The target is a GIY-YIG domain-containing protein from Candidatus Moranbacteria. Its site is largely helical, bordered by a strand and loops, and mixes hydrophobic side chains with charges of both signs.

Target sequence: MNNYFIYLLISQDKQRTYTGFTDNIENRIKKHKTKGVRTTKNFGDFGYIILEKVLPDERLAREAEKYWKSASGRRRIKEILKNKED

Starting design, a 68-residue minibinder: SEKEVIESLLNIVDIALDKKLSKDELKAVYELMMRIMKDNGISWKKLNPKIKEFLKSVGPKVFKDELQ

Predicted structure:
Amino acid sequence: MNNYFIYLLISQDKQRTYTGFTDNIENRIKKHKTKGVRTTKNFGDFGYIILEKVLPDERLAREAEKYWKSASGRRRIKEILKNKED
Amino acid sequence: SEKEVIESLLNIVDIALDKKLSKDELKAVYELMMRIMKDNGISWKKLNPKIKEFLKSVGPKVFKDELQ
């Protein structure tokens, strides 16, 4: 059974973020780093964090991603990034 | 909106009931639902009965009191 992750890419200057999901975090991050993903190829250097894991179904991952891309999710992401600036 | 949040919770319940999830997977689903409710100010009274029944049935399973 595949586990899905919700991840957040964060540009080094924290001015750009990207939310996505995958069942293979290492391969997906590698694709971002080799600039094989158009939405993030201009990020320059970036890090990532895991927002969700142990999502047992792609449909559940889509529901979680929908939350993180909503206004409420964006507010939570801003709070997370603010705390990392400490 | 509140309506969209409740529809999202209901969809999560439908997916979880359609699959045979492990205790760890049910815990992840339960925590996702709780976070969505908390962040959107959704009170228990506003929930669809199907959502209420799911949460009542899963809560004890994933947060089962340790036996004495």

The binder's first helix lies along target Asp57, Arg59, Leu60 and Glu63, while its second runs from the strand at target Glu52 and Val54 across to Ala64 and Tyr67. Every structure and effect on binding here is computed, not measured. All mutations are in the binder, and each mutant is compared with the reference, the best design up to that point.

D18E lengthens an aspartate in the first helix that only grazes target Arg59. The mutant is predicted to bind more tightly and becomes the reference. Glu18 forms a salt bridge with Arg59, and binder Asp39 gains a backbone hydrogen bond to target Ser72. The extra reach may help, but so might simply replacing aspartate, a poor helix former.

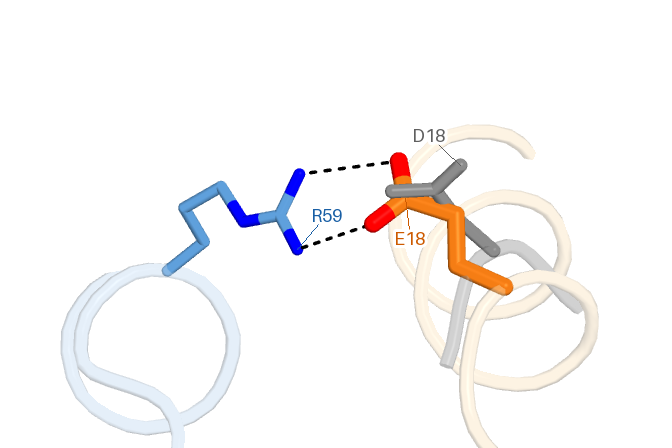
D18E beside target Arg59, with the old side chain in gray, the new one in orange and the target in blue. Each close-up shows one of several predicted models, with close polar atoms joined by dashes; the text goes by what most predictions agree on, which may be fewer bonds.

S8Y replaces a first-helix serine that hydrogen-bonds to target Glu63 and Lys66. Predicted binding is far weaker. The mutant cannot be placed reliably on the target, perhaps because a rigid ring fits poorly against these charged side chains.

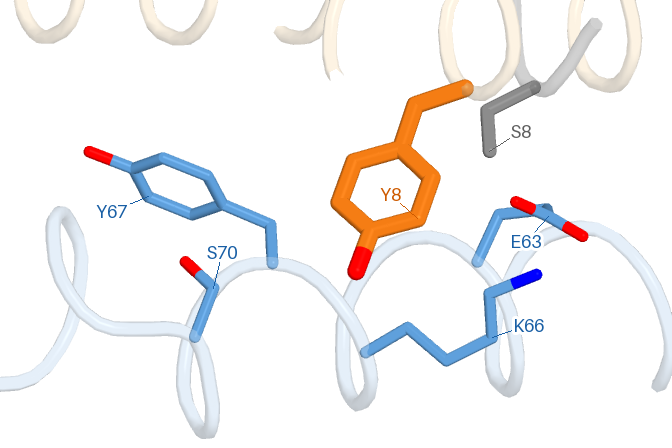
S8Y with target Glu63, Lys66, Tyr67 and Ser70.

A28Y changes a second-helix alanine that has no consistent contact with the target. This mutant is predicted to bind more tightly, and the mutation is kept. Tyr28 rests against target Glu52, Val54 and Leu55 and hydrogen-bonds to Glu52. Filling this space apparently outweighs the loss of binder Ile36's contact with target Tyr67 and binder Asp39's salt bridge with target Arg76.

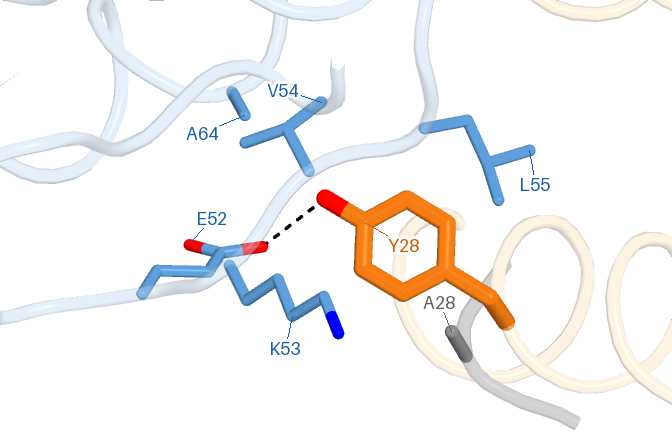
A28Y with target Glu52, Val54 and Leu55.

Further along that helix, R35Y replaces an arginine that forms a salt bridge with target Glu52 and lies against Tyr67. The mutant is predicted to bind much more weakly. Tyr35 touches target Arg76 instead, while binder Ile36 regains target Tyr67 and binder Asn40 hydrogen-bonds to target Ser72. These contacts seem a poor trade for the charge pair.

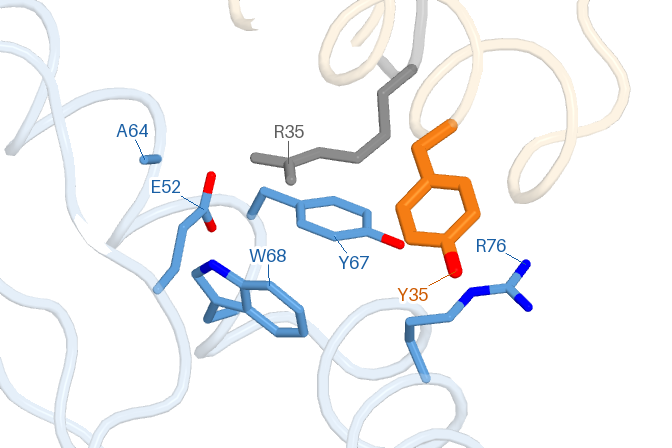
R35Y with target Glu52, Tyr67 and Arg76.

I15Q puts an amide in place of a first-helix isoleucine nestled against target Arg59 and Leu60. Predicted binding falls sharply, and no dependable bound arrangement emerges. Glutamine is probably too polar to cover the leucine and the aliphatic part of the arginine.

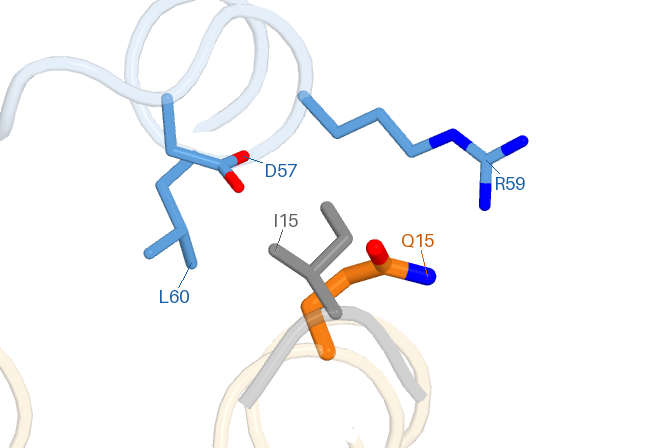
I15Q with target Asp57, Arg59 and Leu60.

E25W swaps a second-helix glutamate touching target Leu55 for tryptophan. The mutant is predicted to bind more weakly. Trp25 reaches target Val54 as well as Leu55, so the contacts do not explain the decline.

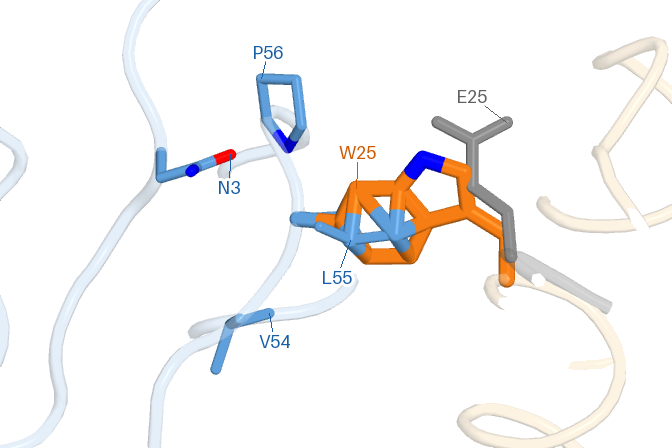
E25W with target Val54, Leu55 and Pro56.

I15K brings a positive charge to the position where isoleucine meets target Arg59 and Leu60. The prediction is for much weaker binding. Lys15 keeps those neighbors and adds a salt bridge with target Asp57, but this likely cannot make up for losing a branched hydrophobic side chain.

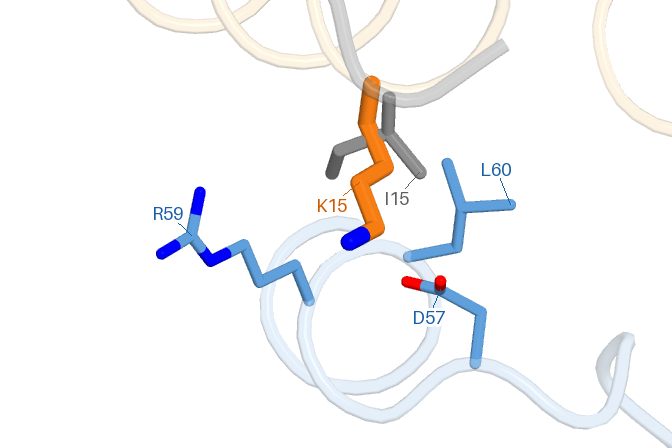
I15K with target Asp57, Arg59 and Leu60.

One helical turn away, I12E replaces an isoleucine in contact with target Leu60 and Glu63. This mutant is predicted to bind far more weakly, and its placement is uncertain. A carboxylate here would plausibly be both partly buried against the leucine and repelled by Glu63.

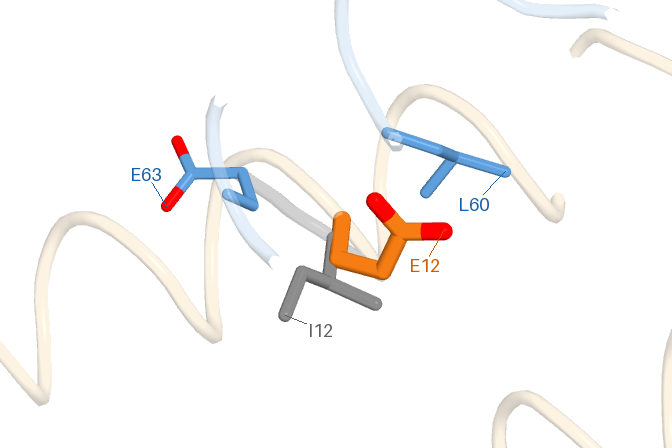
I12E laid onto the reference's pose, with target Leu60 and Glu63.

S8K substitutes lysine for the serine, which in the present reference hydrogen-bonds to target Glu63. Binding is predicted to weaken. Lys8 lies against Glu63 without forming a salt bridge, so it seems to give up a polar interaction and get little back.

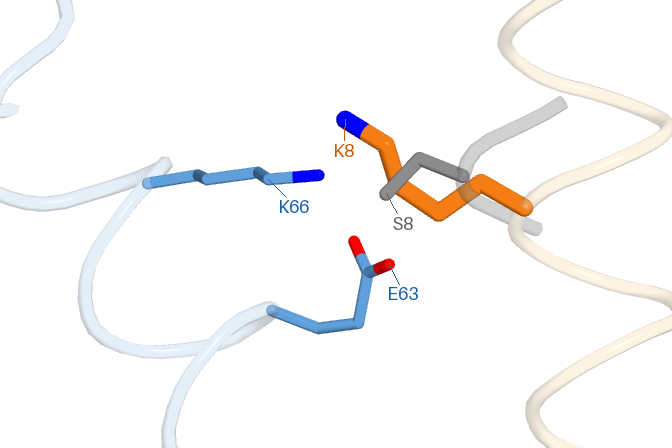
S8K with target Glu63 and Lys66.

R35F places a purely hydrocarbon ring where arginine engages target Glu52 and Tyr67. The mutant is predicted to bind much more weakly and finds no convincing position on the target. Like tyrosine, phenylalanine has no charge to offer Glu52, which may be the shared problem.

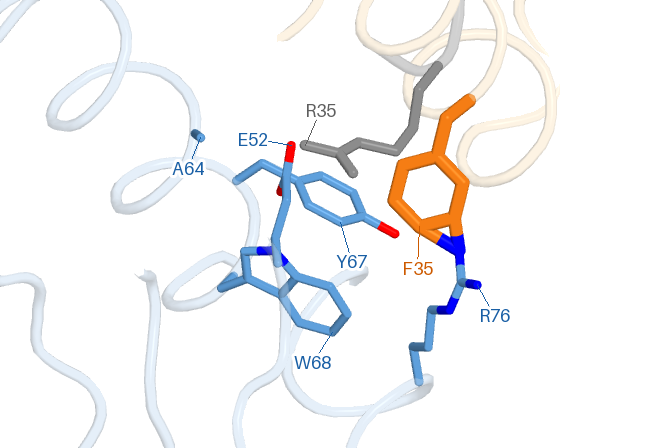
R35F with target Glu52, Tyr67 and Arg76.

R35M exchanges the same arginine, partner of target Glu52 and Tyr67, for a flexible, uncharged chain. Predicted binding drops steeply. Met35 retains contact with Tyr67 and also touches target Arg76, which points to the missing salt bridge, more than ring bulk, as the cause at this position.

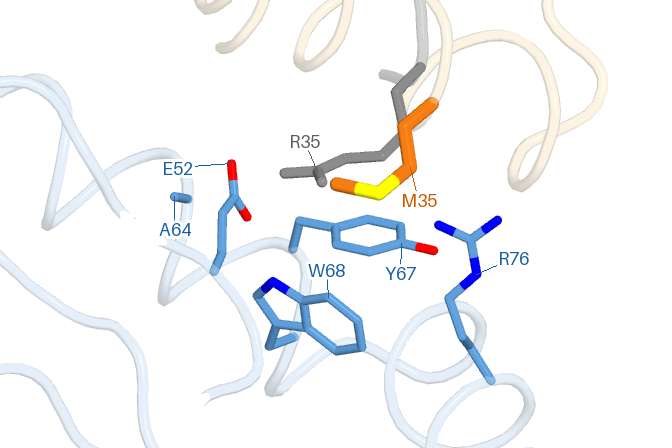
R35M with target Glu52, Tyr67 and Arg76.

S8R puts arginine in place of the serine hydrogen-bonded to target Glu63. The mutant is predicted to bind more tightly and takes over as the reference. Arg8 lies along Glu63 and forms a salt bridge with it, despite the like charge of target Lys66 nearby. Given the lysine result, the guanidinium group's reach and geometry probably matter more than charge alone.

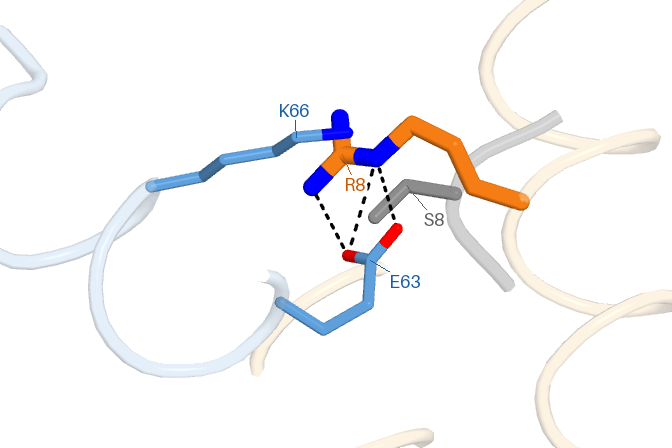
S8R with target Glu63 and Lys66.

D24E lengthens a second-helix aspartate that makes no lasting contact with the target. Predicted binding is essentially unchanged, and the reference stands. Glu24 also stays clear of the target, which likely explains the indifference.

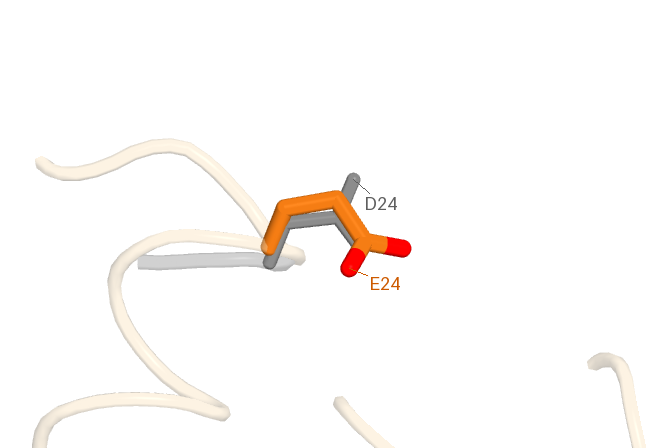
D24E, with no target residue near enough to be drawn.

I15E introduces an acid where isoleucine covers target Arg59 and Leu60. The mutant is predicted to bind far more weakly. Glu15 forms a salt bridge with Arg59, but leaves Leu60 and sits close to the like charge of target Asp57. Binder Glu18 loses its own bridge to Arg59, and binder Lys19 no longer rests on Asp57. Together with glutamine and lysine, this suggests a need for a nonpolar side chain.

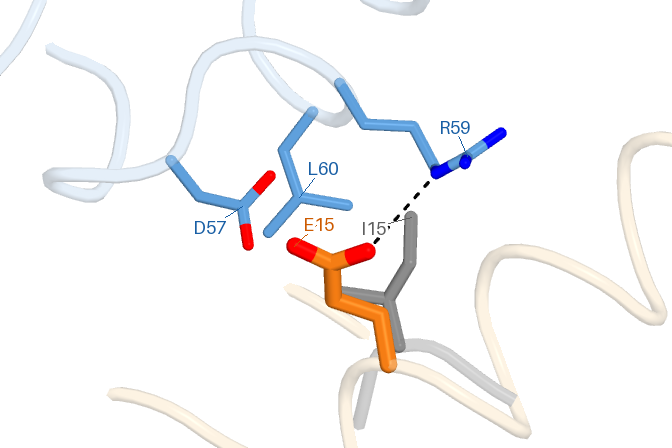
I15E with target Asp57, Arg59 and Leu60.

Y28W enlarges the ring that lies on target Glu52, Val54 and Leu55 and hydrogen-bonds to Glu52. Weaker binding is predicted. Trp28 keeps all those interactions and extends to target Leu60 and Ala64, while binder Leu21 picks up target Leu55. The contacts give no clear reason, though the larger ring may crowd the site.

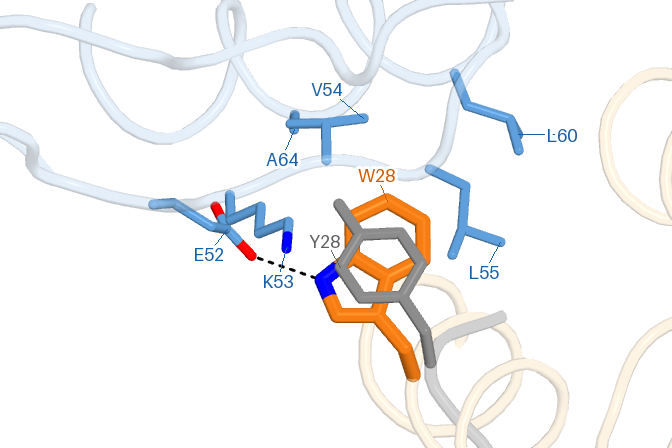
Y28W with target Glu52, Val54, Leu55, Leu60 and Ala64.

E18W replaces the glutamate paired with target Arg59. The mutant is predicted to bind about as well as the reference, and Glu18 stays. Trp18 makes no persistent target contact, so the salt bridge appears dispensable, and the earlier gain may owe more to removing aspartate.

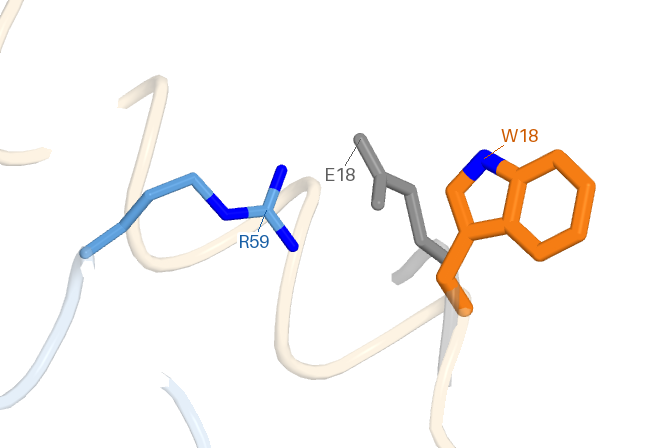
E18W with target Arg59.

D39E extends a second-helix aspartate that touches target Tyr67 and hydrogen-bonds to Ser70 and Ser72. Predicted binding hardly moves, and the mutation is not adopted. Glu39 keeps Tyr67 and Ser72 but lets go of Ser70, while binder Leu21 gains contact with target Leu55. This edge of the site seems to accommodate either acid.

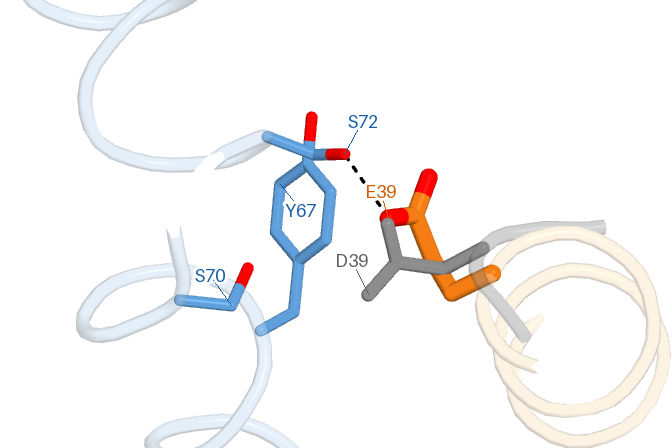
D39E with target Tyr67, Ser70 and Ser72.

The best design overall carries S8R/D18E/A28Y. It is predicted to bind much more tightly than the starting design, and its interface is modelled with confidence.

Final sequence: SEKEVIERLLNIVDIALEKKLSKDELKYVYELMMRIMKDNGISWKKLNPKIKEFLKSVGPKVFKDELQ

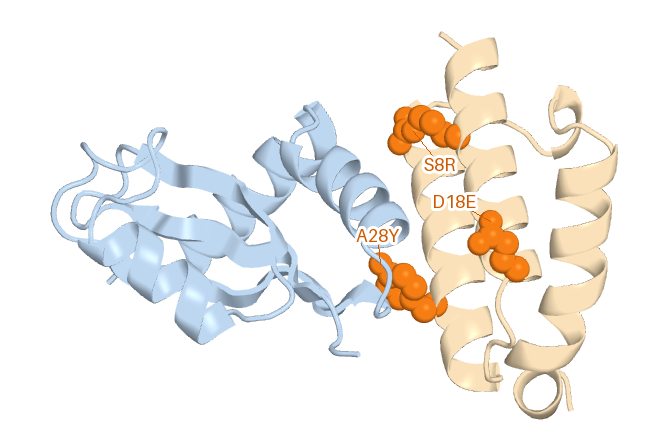
The final complex, with the target in pale blue, the binder in pale orange and the side chains that differ from the start as orange spheres.

Against this target, the predictions favor a hydrophobic center flanked by well-placed charges. Binder positions 12 and 15 do best with isoleucine over target Leu60, and every polar or charged replacement tried there is heavily penalized, even when it makes a salt bridge. Binder Leu32 adjoins this center at target Ala64 but is untested. On the flanks, the predictions favor arginine at binder position 35 for target Glu52 and at position 8 for target Glu63. Avoid uncharged substitutes at 35, and lysine or tyrosine at 8.

Binder position 28 prefers tyrosine, which covers the target's strand and hydrogen-bonds to Glu52. Tryptophan there or at position 25 adds contacts yet weakens predicted binding. The periphery is more forgiving: glutamate at binder position 18 does better than aspartate and about as well as tryptophan, and either acid serves at 24 and 39.